The target was the PTS sorbose transporter subunit IIB from Salmonella enterica.

Target sequence: MDCTVIVATHGKLANELIETVAMLVGRYEDVRTLDFMPGENVEGLILKMKRVVDAVPGDMPVLFVVDMFSGSPFNASTYFVKQRKNTRVVAGVNIPMLVNIFLERQESTSLDHLVDIAITVGQSSIKPL

Starting minibinder sequence: KHVTIEEFDKLGMEQSEEFKKLQDKFPDKLLEADEKGEFTEETIRKLLNEMVDEYLEYKKENQ

In silico complex, binder last:
């Protein structure tokens, strides 16, 4: 499935996540990052996100991957999830989640399946010794 | 008046069910504004201020 992954986080975390993933499995196309920097306001973030989303073809699936449930990147994405078809958001990003999203998205037949992979891998990767 | 990233996210970190209810309404309010051709910085800022102000008033009344 061709889809665009938009990683949106506080600070430069999105960029650092993508750089870390690149060390492990290489770089993938149709991946965007959004930084929520100090001194920015929430309406500005929503407008920044809109510019990225508007550049995606209207029928192309979009998966938002955000750092914090209920935070500003999450809340900004929820409008786009309701407004666009084939658009989803997952929060609580970690490295295994992103790695498996990128490895599995080509073979995945739906965003719902890809979201299930992201949640399953992301949660199962959080283990004590 | 602008809702800062820090202010908004601190409220989200409280994990208040009342704030979540307000957040759940926000995308619908913005979608309604968009349908009227009012997806603008001013409108988005107004909706965000209304959400935060409503929550802060709730907290004062329920201290």
């Amino acid at each position: 499935m061709d889809c665009t992954v938009i990683v949106a986080t506080h600070g430069k975390l999105a960029n650092e996540l993508i750089e870390t993933v690149a060390m492990l499995v290489g770089r993938y196309e149709d991946v965007r990052t959004l930084d929520f920097m100090p001194g920015e306001n929430v309406e500005g973030l929503i407008l920044k996100m809109k510019r990225v989303v508007d550049a995606v073809p209207g029928d192309m699936p979009v998966l938002f991957v955000v750092d914090m449930f209920s935070g500003s990147p999450f809340n900004a994405s929820t409008y786009f999830v309701k407004q666009r078809k084939n658009t989803r958001v997952v929060a609580g990003v970690n490295i295994p989640m992103l790695v498996n999203i990128f490895l599995e998205r080509q073979e995945s037949t739906s965003l719902d399946h890809l979201v299930d992979i992201a949640i399953t891998v992301g949660q199962s990767s959080i283990k004590p010794l | 008046k602008h809702v800062t990233i820090e202010e908004f996210d601190k409220l989200g970190m409280e994990q208040s069910e009342e704030f979540k209810k307000l957040q759940d309404k926000f995308p619908d309010k913005l979608l309604e504004a968009d349908e009227k051709g009012e997806f603008t910085e001013e409108t988005i800022r107004k909706l965000l201020n209304e959400m935060v102000d409503e929550y802060l008033e709730y907290k004062k009344e329920n201290q």

Every structure and binding effect described here was computed, not measured.

The first step changed the binder by Phe39Met. What this did to predicted binding was leave it about as it was, and the starting design remained the baseline. Phe39, in the loop before helix 3, had rested against target Ile46, Leu47, Lys50 and Tyr79. Methionine reached only Lys50 and Tyr79, which suggested that partial coverage of this patch was enough.

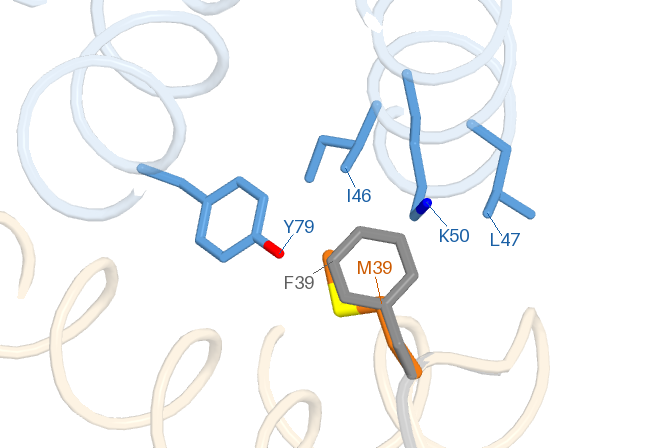
Phe39Met, with the old side chain in gray, the new in orange, and target Ile46, Leu47, Lys50 and Tyr79 in blue. Only one of the repeated predictions is pictured each time, with dashes for its possible hydrogen bonds; only those that persist from model to model count as bonds in the text.

Against the baseline, Val3Ala likely lost on predicted binding, and by a wide margin. Both residues joined the binder's N-terminal loop to target Val42 through a backbone hydrogen bond. With alanine, however, binder His2 left target Asn41, and binder Ile5 lost its backbone bond to target Glu40. Branched valine may have kept this stretch extended and aligned with the target.

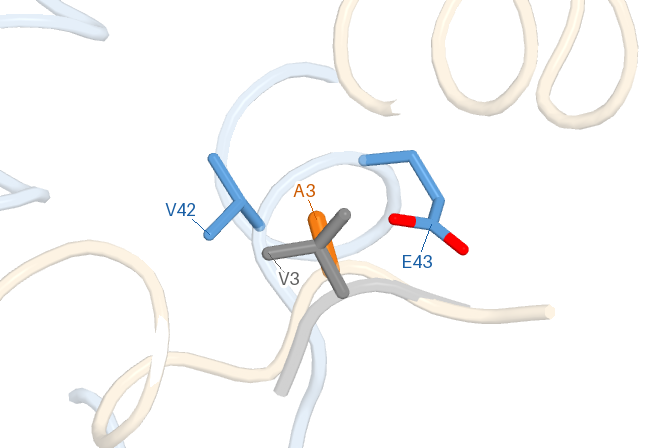
Val3Ala beside target Val42 and Glu43.

The Lys20Ala variant was predicted to bind about as tightly as the baseline and was not kept. Lys20, on helix 2, had only grazed target Phe69, and alanine made no lasting contact, so this side chain appeared dispensable.

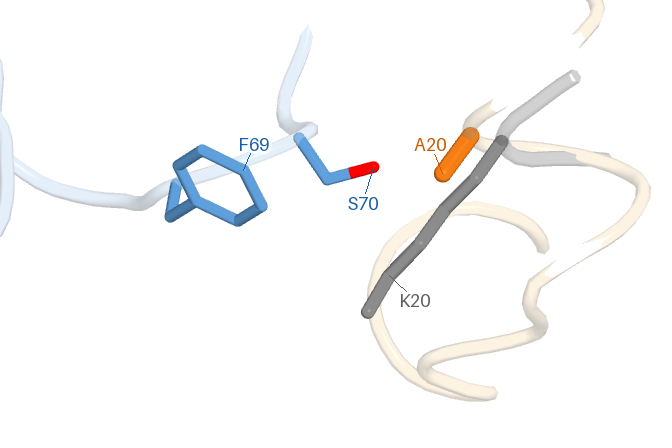
Lys20Ala with target Phe69 and Ser70.

What His2Lys did to predicted binding was weaken it. From the N-terminal loop, histidine had hydrogen-bonded to target Asn41 and Glu43, whereas lysine merely lay against Asn41. A salt bridge appeared between binder Arg45 and target Glu43, but charge pairing apparently could not replace the directional bonds at position 2.

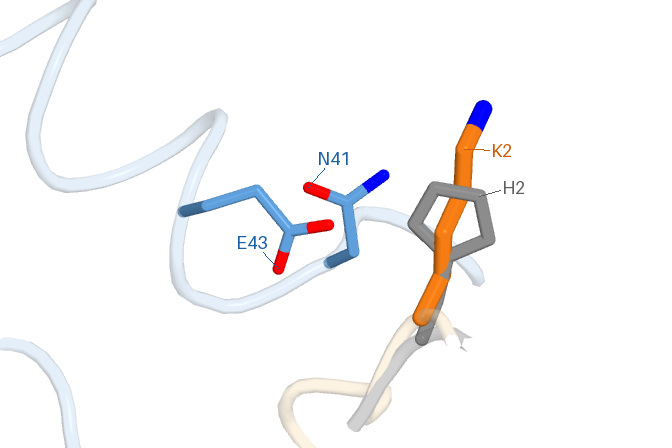
His2Lys near target Asn41 and Glu43.

Against the baseline, Glu6Tyr was expected to lose heavily on binding. Glu6, on helix 1, had only brushed target Pro38 and Gly39, and tyrosine found no stable partner, so the direct contacts did not explain the size of the loss. Among the shifts elsewhere, the backbone bond between binder Ile5 and target Glu40 disappeared, hinting that the bulky ring disturbed its neighbours.

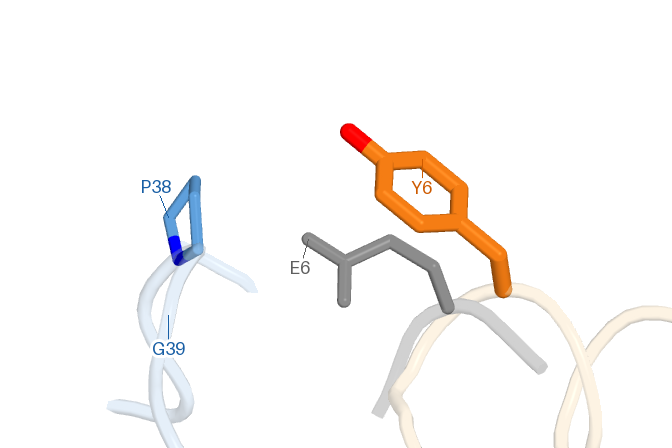
Glu6Tyr with target Pro38 and Gly39.

The Asp34Val variant was predicted to bind far less tightly than the baseline. Asp34, on helix 2, had both packed against target Tyr79 and hydrogen-bonded to it, while valine scarcely reached it. A carboxylate can accept a bond from a tyrosine hydroxyl and a valine side chain cannot, which probably contributed to the drop.

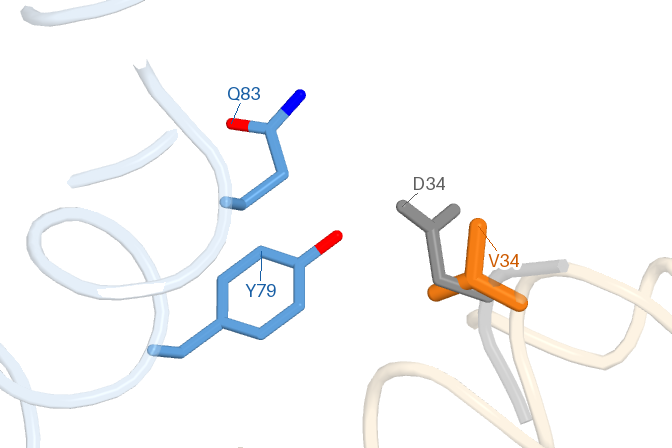
Asp34Val beside target Tyr79 and Gln83.

The effect of Phe8Thr on computed binding was to weaken it greatly. The ring had projected from helix 1 onto target Val42, Ser72 and Asn75. Threonine offered only a hydrogen bond to Ser72, and the backbone link from binder Ile5 to target Glu40 was again lost. A small polar group seemed unable to fill the space the ring had occupied.

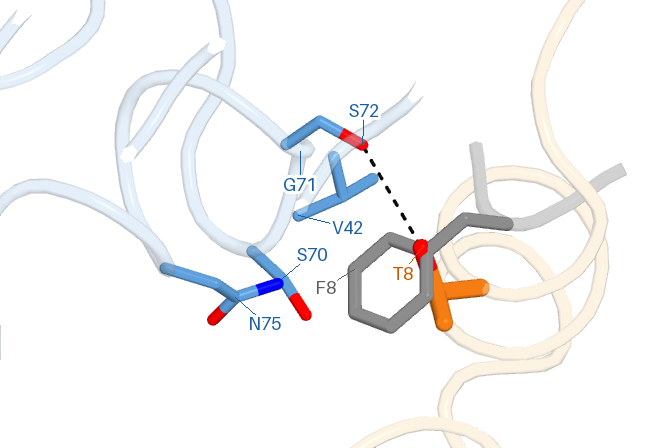
Phe8Thr among target Val42, Ser70, Gly71, Ser72 and Asn75.

Against the baseline, Leu30Val likely lost on modelled binding. Either side chain met target Tyr79 from helix 2, but in the variant binder Ile44 no longer touched target Leu47. The shorter valine, which also suits helices less well, may have altered how the binder's helices sat together.

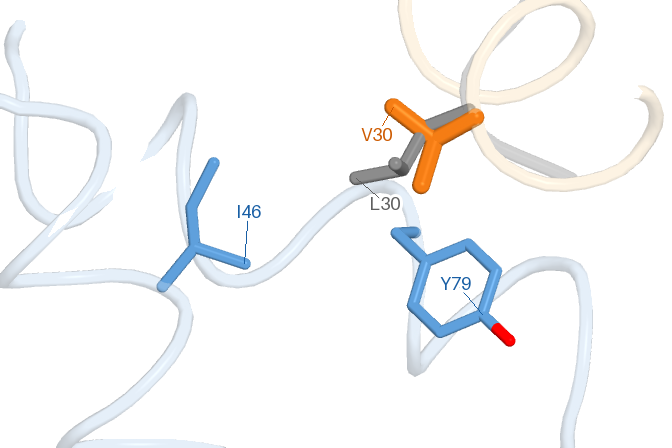
Leu30Val with target Ile46 and Tyr79.

The Asp9Leu variant was computed to bind about as tightly as the baseline and was set aside. Asp9, on helix 1, had hydrogen-bonded to target His10 and to the side chain and backbone of target Ser72. Leucine instead leaned on target His10 and Met68, so nonpolar contact appeared to offset the lost polar bonds.

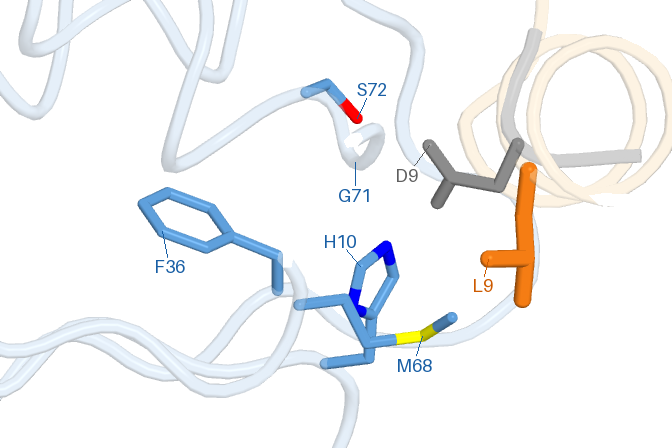
Asp9Leu near target His10, Phe36, Met68, Gly71 and Ser72.

What Phe26His did to predicted binding was reduce it. Phe26, on helix 2, had covered target Ile46, whereas histidine gave up that contact and only skimmed target Asn75. Binder His2 also parted from target Asn41. The smaller, more polar ring was probably a poorer match for the aliphatic surface of isoleucine.

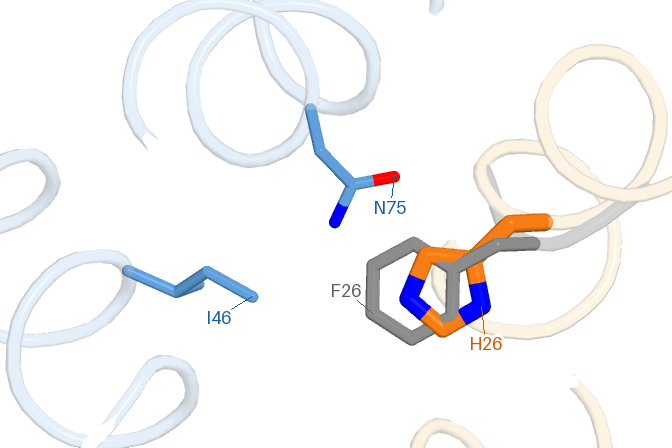
Phe26His with target Ile46 and Asn75.

Against the baseline, still the starting design, Gln23Leu likely won on predicted binding, and it was carried forward. On helix 2, leucine retained the contact with target Asn75 but gave up glutamine's hydrogen bonds to target Ser70. Binder Ile5 gained contact with target Leu45 and a backbone bond to target Ser72, although binder Leu31 and Asp34 stopped packing against target Tyr79. Glutamine's bonds may not have repaid the cost of shedding water, or leucine may have let helix 1 settle better.

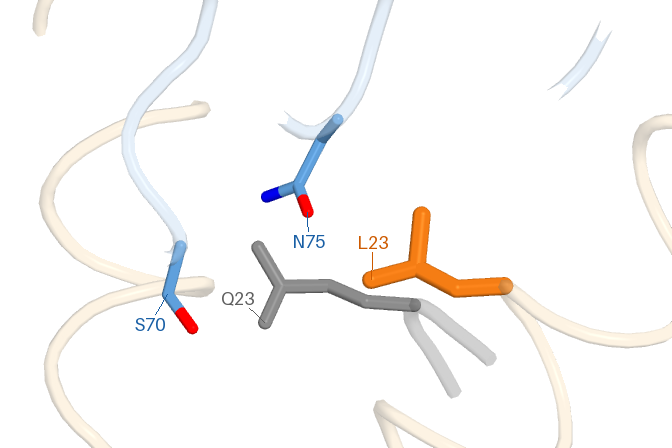
Gln23Leu beside target Ser70 and Asn75.

The Met13Trp variant was predicted to bind about as tightly as this new baseline and was not adopted. Both side chains lay against target Met68 from helix 1. The larger ring found no further partner, so extra bulk alone seemed to offer little here.

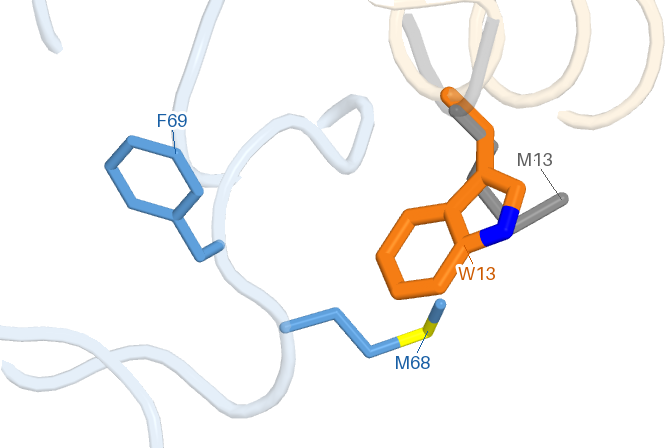
Met13Trp with target Met68 and Phe69.

In the next step, Arg45Lys left predicted binding essentially as it was, and arginine stayed. Each residue rested against target Glu43 from helix 3, and no other contact changed, consistent with either long, positive side chain serving beside this acidic residue.

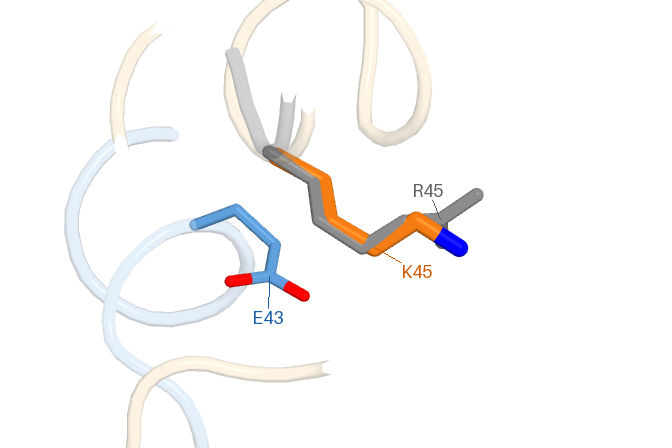
Arg45Lys beside target Glu43.

Against the baseline, Met13Gln likely came out ahead on computed binding, and it joined Gln23Leu in the design. Glutamine preserved the packing against target Met68 and added hydrogen bonds to the backbone of target Phe69 and Ser70. Since tryptophan had supplied only packing and brought no gain, the benefit plausibly came from an amide that could reach the backbone of this target loop.

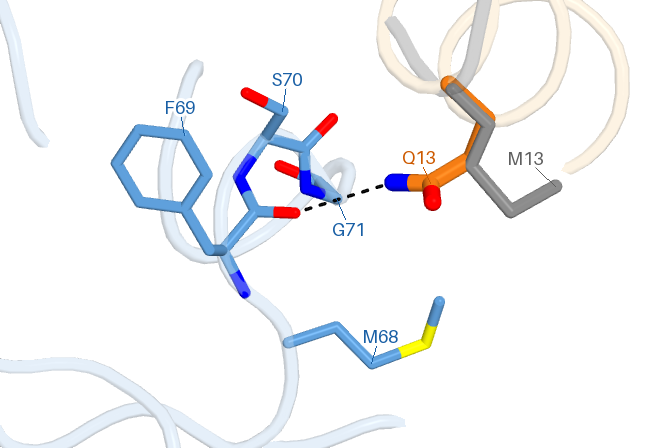
Met13Gln near target Met68, Phe69, Ser70 and Gly71.

The Leu31Pro variant was predicted to bind much less tightly than the baseline. Leu31 had touched target Gln83 from helix 2. The variant could not be placed reliably on the target, so its contacts were unknown. Proline lacks the backbone NH that helical hydrogen bonding requires, and it probably distorted the helix here.

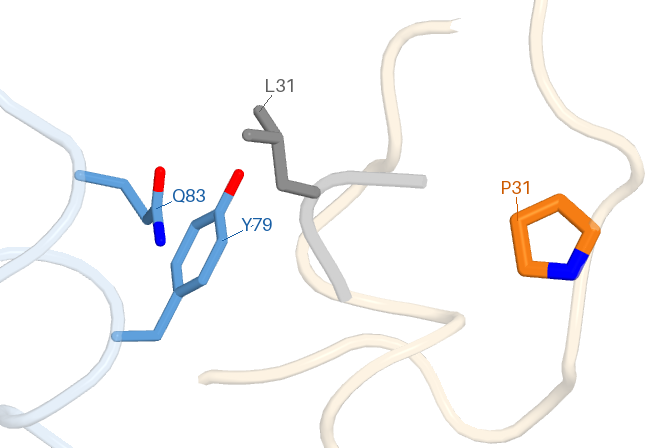
Leu31Pro, overlaid on the earlier design's pose, with target Tyr79 and Gln83.

What Pro27Glu did to predicted binding was strengthen it, and the edit entered the baseline. Pro27, on helix 2, had sat against target Tyr79, Lys82 and Gln83. Glutamate lay along target Thr78, Tyr79 and Lys82, hydrogen-bonded to Thr78 and the Tyr79 backbone, and formed a salt bridge with Lys82. Elsewhere, the backbone of binder Gly12 bonded to target Ser70, and binder Gln15 met target Phe69. The gain could have reflected polar bonds, better packing or the removal of proline from a helix.

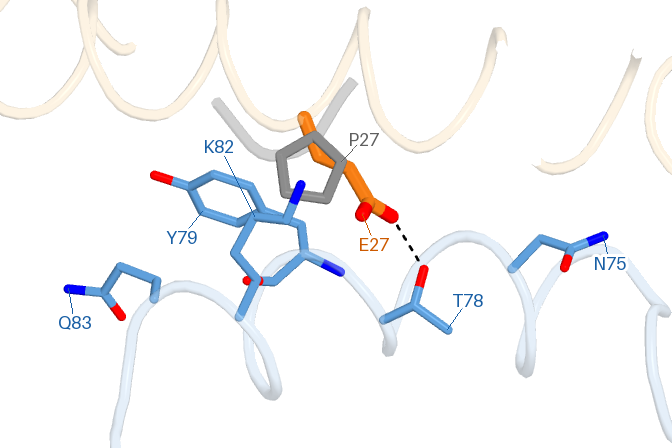
Pro27Glu among target Asn75, Thr78, Tyr79, Lys82 and Gln83.

Against that baseline, Glu27Leu likely tied on predicted binding, so glutamate was retained. Leucine covered the same target Thr78, Tyr79 and Lys82 without the hydrogen bonds or salt bridge. Those polar bonds therefore looked optional, and the advantage over proline more probably lay in what both replacements shared: a longer side chain and a backbone suited to a helix.

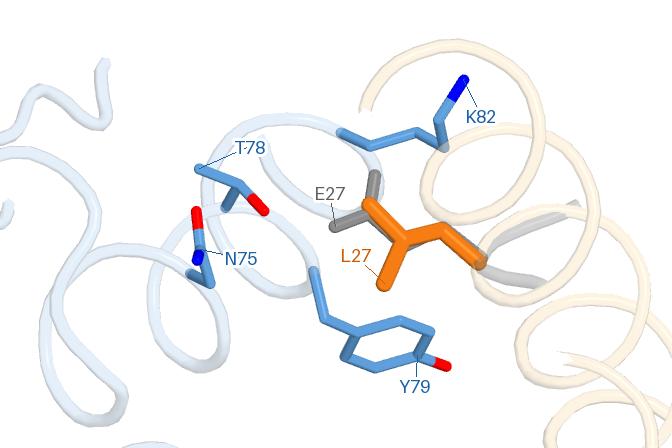
Glu27Leu with target Asn75, Thr78, Tyr79 and Lys82.

The Gly12Lys variant was expected to bind far more weakly than the baseline. Glycine, on helix 1, had bonded through its backbone to target Ser70, while lysine pressed against target Ser70 and Asn75. Binder Ile5 and Phe8 lost contacts with target Ser72, and binder Asp9 no longer packed against target His10. The added side chain seemed to wedge the helix away from the target.

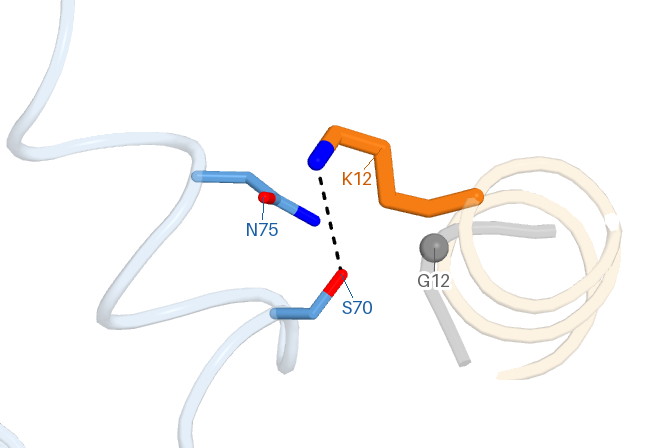
Gly12Lys beside target Ser70 and Asn75.

The effect of Ile44Phe on modelled binding was to weaken it sharply. From helix 3, isoleucine had fitted against target Glu43, Ile46 and Leu47, and phenylalanine exchanged Leu47 for target Val42. Binder Phe26 and Phe39 both lost target Ile46, and binder His2 lost its hydrogen bond to target Asn41, suggesting that the ring crowded an already filled hydrophobic cluster.

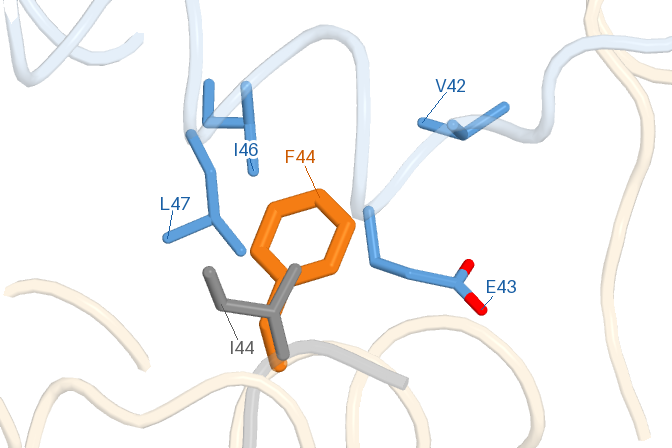
Ile44Phe among target Val42, Glu43, Ile46 and Leu47.

The best design overall was Met13Gln/Gln23Leu/Pro27Glu. Its predicted binding was far better than that of the starting design, and its interface was modelled with confidence.

Final sequence: KHVTIEEFDKLGQEQSEEFKKLLDKFEDKLLEADEKGEFTEETIRKLLNEMVDEYLEYKKENQ

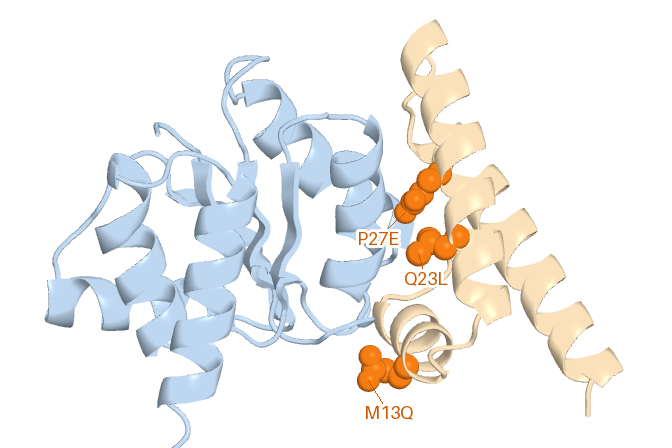
The final complex, with the target in pale blue, the binder in pale orange and the Met13Gln/Gln23Leu/Pro27Glu side chains as orange spheres.

Taken together, the predictions favored a binder that paired its backbone with target Glu40 and Val42 and set closely fitted nonpolar side chains against target Val42, Ile46, Asn75 and Tyr79. On the binder, that meant valine at 3, phenylalanine at 8 and 26, leucine at 23 and 30, and isoleucine at 44. Polar side chains were favored at particular sites: binder His2 at target Asn41 and Glu43, binder Gln13 at the backbone of target Phe69 and Ser70, and binder Asp34 at target Tyr79. Binder position 27 did about equally well with glutamate or leucine spanning target Thr78, Tyr79 and Lys82, and positions 9, 20, 39 and 45 each tolerated the replacement tried.

The predictions disfavored proline at binder positions 27 and 31, added bulk at Gly12 or Ile44, tyrosine at 6, smaller side chains at 3, 8, 26 and 30, and edits that removed the hydrogen bonds at 2 and 34.